Client: The target is a DUF1579 domain-containing protein from a Planctomycetota bacterium. The surface the binder covers is a patch of strands and their connecting loops, where greasy and aromatic side chains sit beside polar ones and a few acids. The binder is a 66-residue minibinder.

Target sequence: MNATVSDYLGWVGVWTGIGETQAGQPTLIRSTFEFAMDGNGLEMHFEAWDPDVNVLFHGVHSVLARAPSGMLRALGFSTIHGPLILELMPDDAGVMALSGDSQTGNRISVTFVEEAPDQLLFTAFWRTPDQPFSSEATPRMTCTLKRGSPWKPGPPANPRDSASA

Starting binder sequence: MRENFHDMTPEELNEEIAEVEREAEESGGMTPEEYLSKLAKKTKASGDIAATRFVYFLRYYLAVFV

Folding the sequences together gives this model.
Amino acid sequence: MNATVSDYLGWVGVWTGIGETQAGQPTLIRSTFEFAMDGNGLEMHFEAWDPDVNVLFHGVHSVLARAPSGMLRALGFSTIHGPLILELMPDDAGVMALSGDSQTGNRISVTFVEEAPDQLLFTAFWRTPDQPFSSEATPRMTCTLKRGSPWKPGPPANPRDSASA
Amino acid sequence: MRENFHDMTPEELNEEIAEVEREAEESGGMTPEEYLSKLAKKTKASGDIAATRFVYFLRYYLAVFV
Repeated sequence: MNATVSDYLGWVGVWTGIGETQAGQPTLIRSTFEFAMDGNGLEMHFEAWDPDVNVLFHGVHSVLARAPSGMLRALGFSTIHGPLILELMPDDAGVMALSGDSQTGNRISVTFVEEAPDQLLFTAFWRTPDQPFSSEATPRMTCTLKRGSPWKPGPPANPRDSASA
Repeated sequence: MRENFHDMTPEELNEEIAEVEREAEESGGMTPEEYLSKLAKKTKASGDIAATRFVYFLRYYLAVFV
């Protein structure tokens, strides 16, 4: 049975958590999911922020929709890698597994796994062409995401942000 | 350029990482991760906000995309 955009209806909303890179760097993650195109697409926003220094590490804005081939495909833009095309891989219910290549040939894989109605596990993998396939077995980023209210980036690193309120 | 590092191309970012790798080796052979962590503390203590943000970004980039 092929996945549909509506399979992710329960994920609509805002999800936040404190993740960790492979090097142990803490990272604030915010992922949002919204229906788009009259329910024919799922708009996905991903942001990774530093929790202490108010800096965006990475942002991705994408839409998951059905391609002419019949498979679901996420088309988006990364603030680091530019345009991205990721295919939704077949998986169990409650899993969104997206894979593809960057324009420079780097292999990208991300997964969201529903562990409970209010909890998703986010995992990201990355491999350059000269790295062994085994590098895909070790995540570059992991994060337990909880359903939550919208949040702002962490406290301002300087008085300017505080003064503007 | 460092103030707006999201305008840098992956090629430019990889060049920055290569420089970090050279500097780490010259600094007694520490890993690039150790070097950037040391630099992050130094820039934060100095109050150089733009440099701090760039160094923190480079740590993320190294860990996730290199």

How does the starting design sit there?

Consultant: Mostly through its third helix. The binder's Y60 is the center, packing among T21, T27, A48, F57, H58 and M141 of the target. Beside it, F65 packs on I80, H81 and W126, while A63 and V64 lie on T21. At the other end, Y56 and R53 meet the loop around D50, V53 and V55, and H6 hydrogen-bonds to the backbone of L56. Structures and outcomes here are all computed, none measured, so real binding remains unknown.

Client: The start is the first running best. What does Y61D/L62I, on the third helix, do to it?

Consultant: It comes out far behind in the prediction. Y61 packs on the target's I80, and L62 has no steady contact. The edited binder no longer settles into a dependable position, so no new contacts can be read. One inference is that a charged aspartate suits nonpolar I80 poorly.

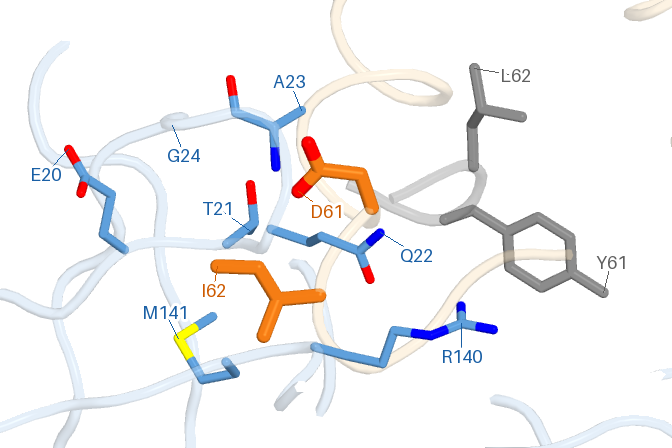
Close-up of Y61D and L62I laid onto the earlier pose, with old side chains gray, new ones orange and the target's E20, T21, Q22, A23, G24, R140 and M141 blue. Here and below, any dashes link polar atoms that lie close in one sampled model; the text counts only contacts that most of the models share.

Client: Next candidate: P10L/A63G, one edit on the first helix and one on the third.

Consultant: This pair is computed to be strongly unfavorable. P10 only grazes I80, whereas A63 packs on T21 and its backbone hydrogen-bonds to R140. Again the placement is unreliable. Glycine has no side chain to cover T21 and loosens a helix, which may matter, but P10L changes too.

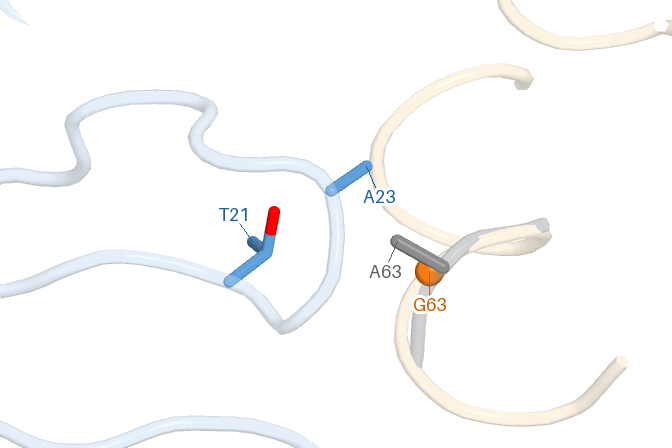
Close-up of A63G laid onto the earlier pose, with the target's T21 and A23.

Client: And P10L with I49L, which sits early in the third helix?

Consultant: Far inferior by the score. I49 has no steady target contact and P10 has only that light touch on I80, so the contacts don't explain the size of the drop. No trustworthy pose emerges to help.

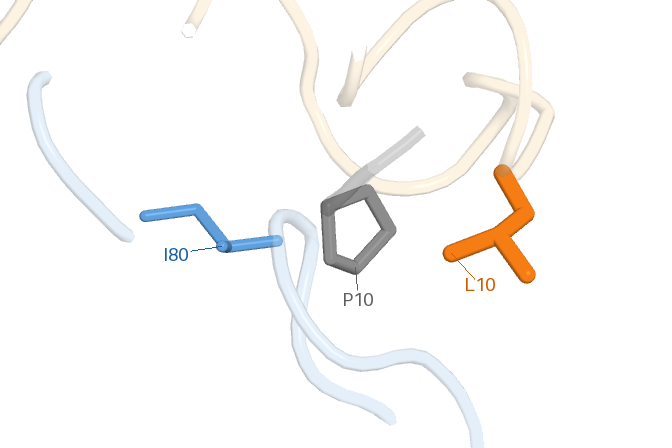
Close-up of P10L laid onto the earlier pose, with the target's I80.

Client: The following candidate is R53M/V66D, near the two ends of the third helix.

Consultant: In the prediction it falls well behind the running best. R53 packs on V55 and its side chain hydrogen-bonds to the backbone of N54; V66 uses its own backbone to bond Q131. The new position is uncertain. Methionine cannot replace arginine's charge or hydrogen bond, a likely cost, though V66D may contribute.

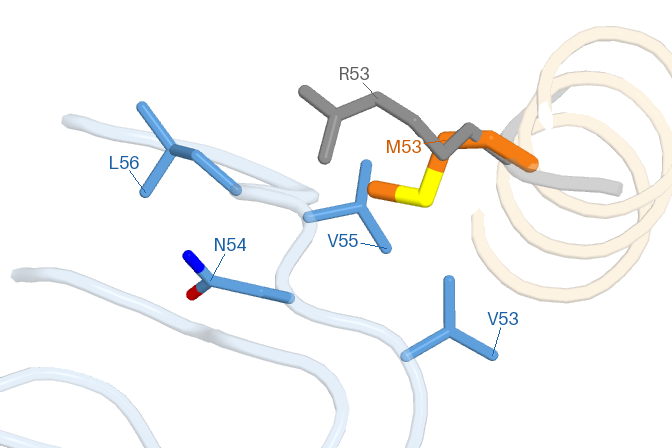
Close-up of R53M laid onto the earlier pose, with the target's V53, N54, V55 and L56.

Client: What about E33D/A63Y, the first edit on the second helix?

Consultant: It is computed to be highly unfavorable. E33 makes no steady contact, while A63 sits against T21. No reliable arrangement is predicted for the pair. Tyrosine is far bulkier than alanine, so crowding at 63 is a reasonable suspicion.

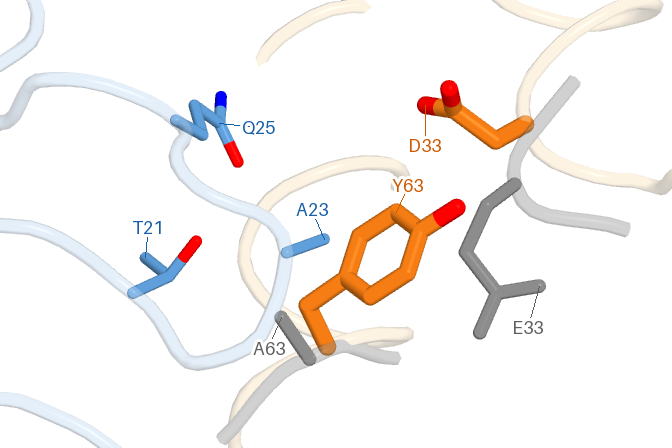
Close-up of A63Y and E33D, with the target's T21, A23 and Q25.

Client: Then R53Y/V64Y, both on the third helix.

Consultant: By the score, this one is inferior by a wide margin. R53 loses its positive charge beside N54 and V55, and V64, which packs on T21 and pairs its backbone with R140, becomes much larger. Either change could hurt; without a dependable pose, they can't be separated.

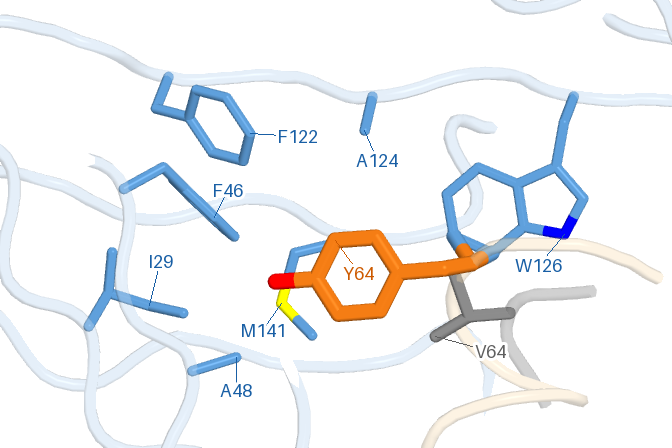
Close-up of V64Y, with the target's I29, F46, A48, F122, A124, W126 and M141.

Client: I49L/V64S makes position 64 smaller instead.

Consultant: That candidate comes out behind, plainly rather than drastically. S64 keeps the backbone bond to R140 but no longer packs on T21, and V66 loses its backbone bond to Q131. L49 merely brushes V53. Serine is smaller and more polar than valine, which probably explains the lost packing.

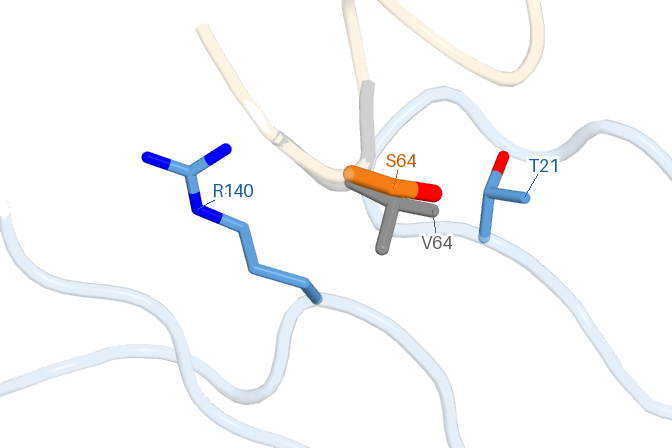
Close-up of V64S, with the target's T21 and R140.

Client: R59K/V64L keeps both side chains closer to the originals. How does it fare?

Consultant: Much worse, as computed. R59 only skims Q25, and lysine preserves its charge. Leucine is bulkier than the valine it replaces on T21, so poor fit at 64 is possible, but the model finds no settled position that would show it.

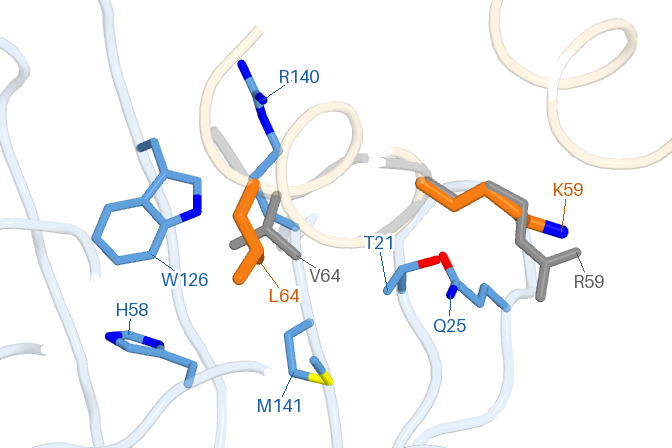
Close-up of V64L and R59K, with the target's T21, Q25, H58, W126, R140 and M141.

Client: Now Y56K/R59M, again on the third helix.

Consultant: This candidate is superior by the score and becomes the running best. Y56 packs on D50, V53 and F57 of the target. K56 gives up V53 but keeps the other two, adds salt bridges to D50 and D52, and bonds Q25 through its backbone. M59 packs on Q25, which R59 only grazed. R53 now packs on V53 as well and hydrogen-bonds to that residue's backbone. Opposite charges at 56 plausibly help, but the edits share the credit.

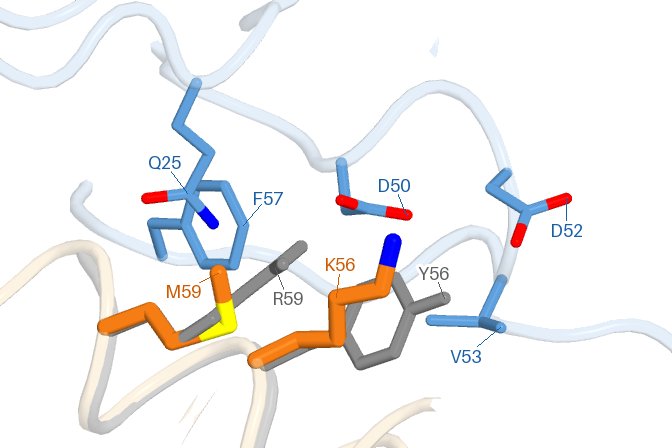
Close-up of Y56K and R59M, with the target's Q25, D50, D52, V53 and F57.

Client: On that background, P10L/F65L?

Consultant: It ends up far behind in the prediction. L65 retains I80, H81, W126 and the backbone bond to W126, but loses H58, which F65 also covers. V66 drops its bond to Q131, and L10 still makes only glancing contact. Leucine lacks phenylalanine's flat ring, a plausible loss among histidines and a tryptophan.

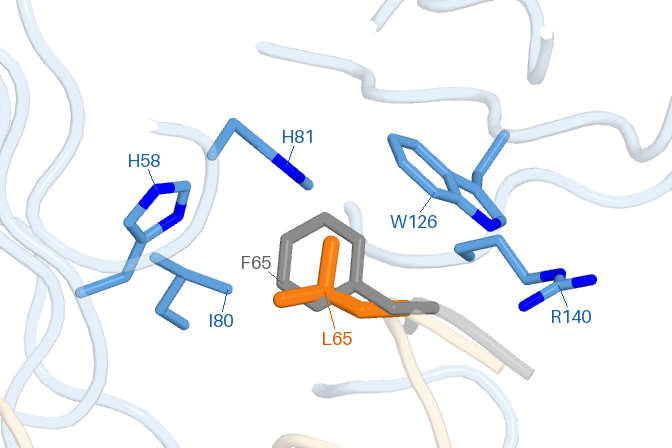
Close-up of F65L, with the target's H58, I80, H81, W126 and R140.

Client: F57M/F65L pairs that same change with the binder's own F57.

Consultant: Strongly unfavorable, as computed. M57 still packs on the target's F57 but trades I80 for V55. L65 holds only I80 and its backbone bond to W126. Binder residues F5 and Y61 also lose their packing on V55 and I80. Two aromatic rings are gone, probably weakening the greasy contact, though neither edit is isolated.

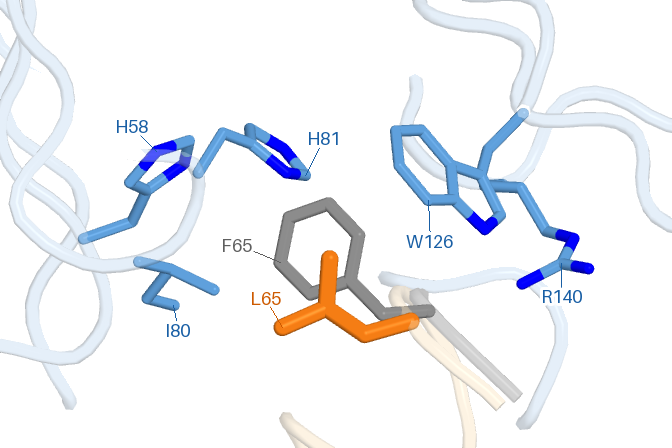
Close-up of F65L, with the target's H58, I80, H81, W126 and R140.

Client: Next is R53M/Y61F.

Consultant: Far inferior by the score. Phenylalanine keeps the ring that Y61 lays on I80, losing only the hydroxyl. M53 gives up the charge and the hydrogen bond to V53's backbone, so it may be the costlier edit. That stays a guess, since the pose is not dependable.

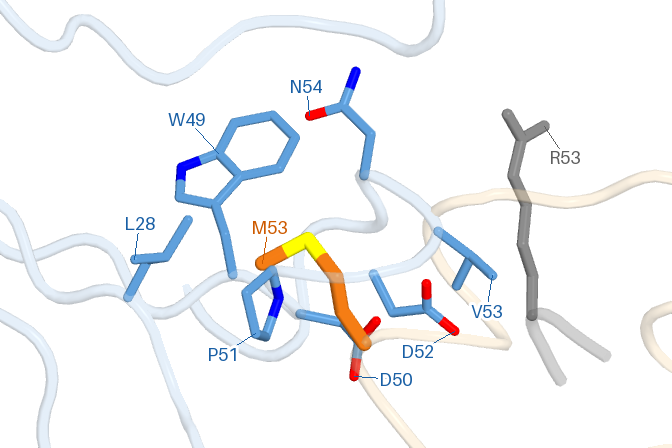
Close-up of R53M laid onto the earlier pose, with the target's L28, W49, D50, P51, D52, V53 and N54.

Client: And L62M/F65L?

Consultant: This pair trails the running best by a large margin in the prediction. L65 keeps I80, H81 and W126 but loses H58 and the backbone bond to W126. V66's backbone bond shifts from Q131 to R140. L62 merely touched R140, and M62 has no steady contact. The missing ring at 65 is again the likelier problem.

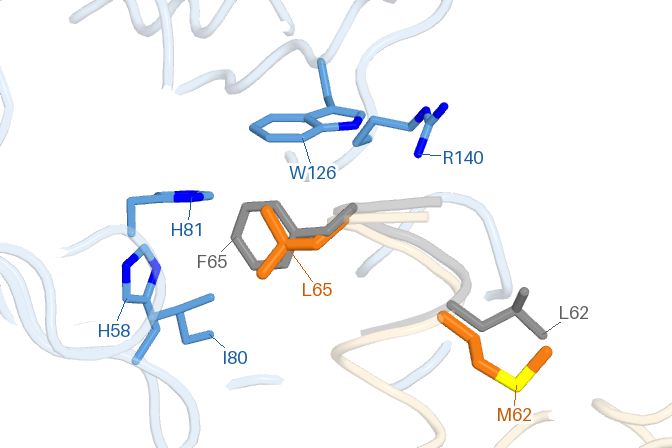
Close-up of F65L and L62M, with the target's H58, I80, H81, W126 and R140.

Client: K44N/K56Y puts tyrosine back at 56 and changes a lysine on the second helix.

Consultant: It is computed to be unfavorable. K44 and K56 both form salt bridges with D52, and K56 also with D50; all of these vanish. Y56 regains V53, but R53 loses its contacts with V53, and M59 comes off Q25. Removing two positive charges near two acids is a sensible explanation, though not one that separates the edits.

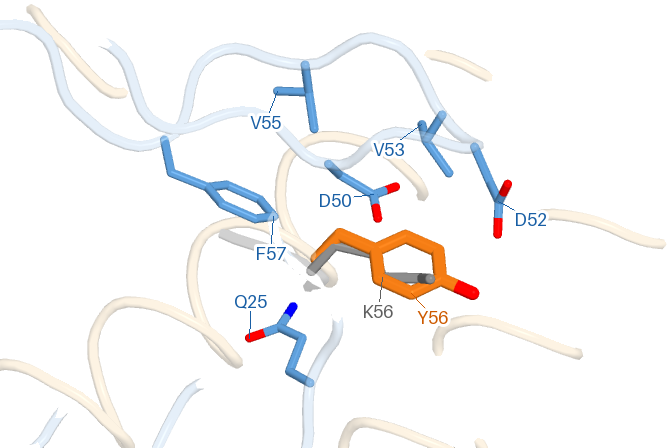
Close-up of K56Y, with the target's Q25, D50, D52, V53, V55 and F57.

Client: What happens with L62Y/V66E, at the tail end?

Consultant: The candidate comes out behind, by a clear but not extreme amount. V66's backbone bond to Q131 disappears and E66 just brushes R140; Y62 has no steady contact. The opposite charges of E66 and R140 yield no salt bridge in the model. These small changes explain the result only partly.

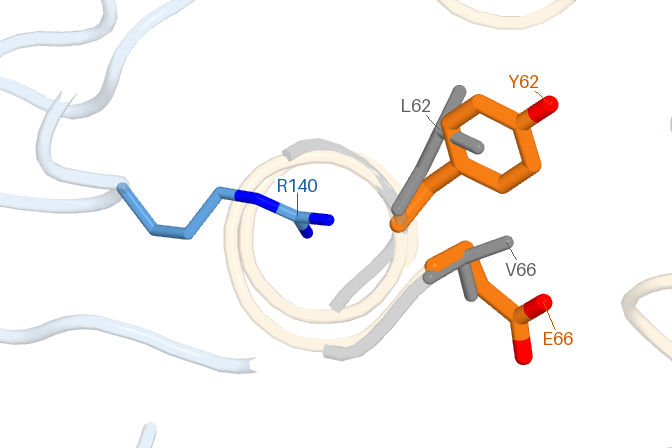
Close-up of V66E and L62Y, with the target's R140.

Client: Then H6Y/R53K, one edit in the leading loop and one on the third helix.

Consultant: By the score it is superior, and it replaces the running best. Y6 still hydrogen-bonds to L56's backbone, but now packs on L56 instead of F57. K53 stays packed on V53 and V55, with its hydrogen bond moving from V53's backbone to N54's. K56 regains V53 and keeps D50 while losing its salt bridge to D52. Lysine preserves the charge at 53, which may be why it is tolerated; the gain belongs to the pair.

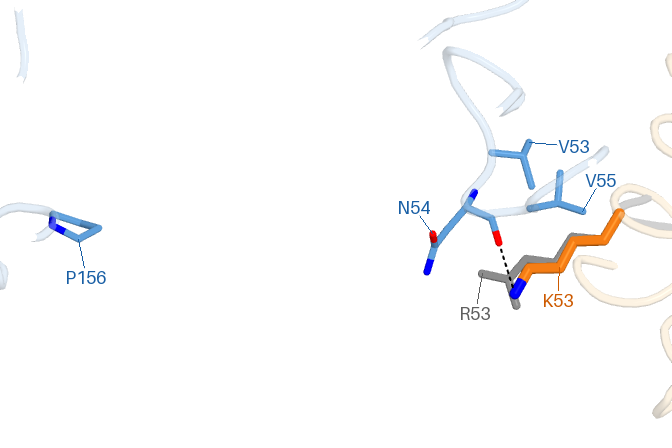
Close-up of R53K, with the target's V53, N54, V55 and P156.

Client: On this newest background, M59D/V66N?

Consultant: It is computed to be far less favorable. The binder shifts to a different pose, and neither D59 nor N66 has a steady contact. M59 had packed on Q25, while V66 only skimmed W126, Q131 and R140. Swapping methionine for a short, charged side chain probably removes useful packing, but V66N may share the blame.

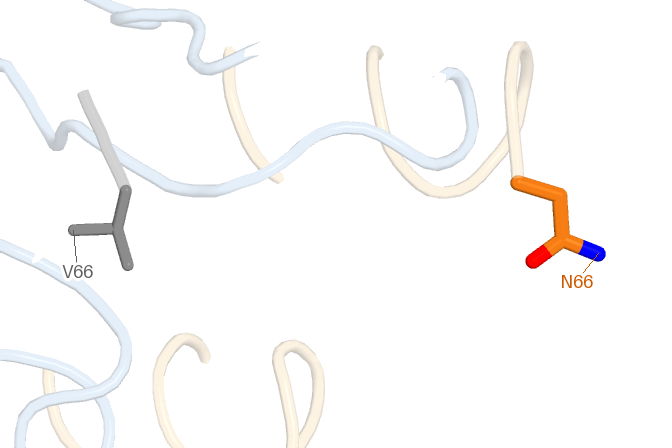
Close-up of V66N, with the old binder laid onto the new pose and no target residue close enough to be drawn.

Client: Which design stands as the overall best?

Consultant: The one carrying H6Y/R53K/Y56K/R59M, predicted to be far superior to the start.

Final binder sequence: MRENFYDMTPEELNEEIAEVEREAEESGGMTPEEYLSKLAKKTKASGDIAATKFVKFLMYYLAVFV

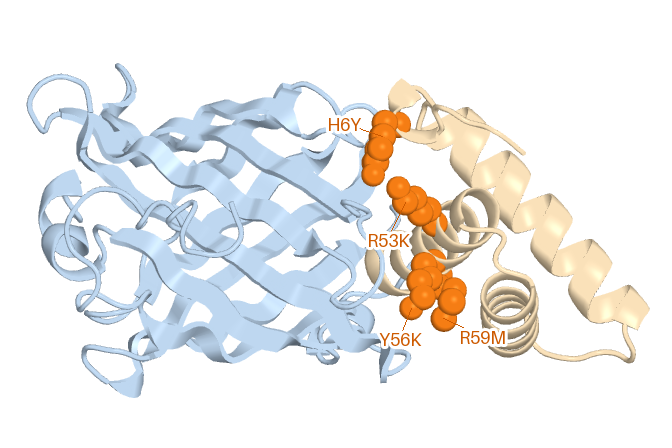
The whole final complex, with the target pale blue, the binder pale orange and the side chains that differ from the start as orange spheres.

Client: So what does this target want from a binder?

Consultant: The predictions favor a helix that lays aromatic rings over the greasy patch and places positive charge by the acidic loop. Y60 has the broadest packing, though no edit tests it. F65 should stay aromatic: leucine there falls far behind with three different partners. The rings at 57 and 61 look worth keeping, on thinner evidence.

At 56, lysine facing D50 is favored over tyrosine, though other edits accompany both comparisons. At 53, lysine or arginine looks suitable, while methionine and tyrosine appear only in losing pairs. M59 packs on Q25; aspartate there does not. Y6 keeps a hydrogen bond to L56's backbone, but its own share of the gain is unknown.

Near T21, the predictions favor alanine at 63 over glycine or tyrosine, and valine at 64 over serine, leucine or tyrosine. Avoid aspartate, glutamate or asparagine at 66, and be wary of P10L, whose losses the contacts don't explain. Most of these lessons come from paired edits, so each is a lead to test alone.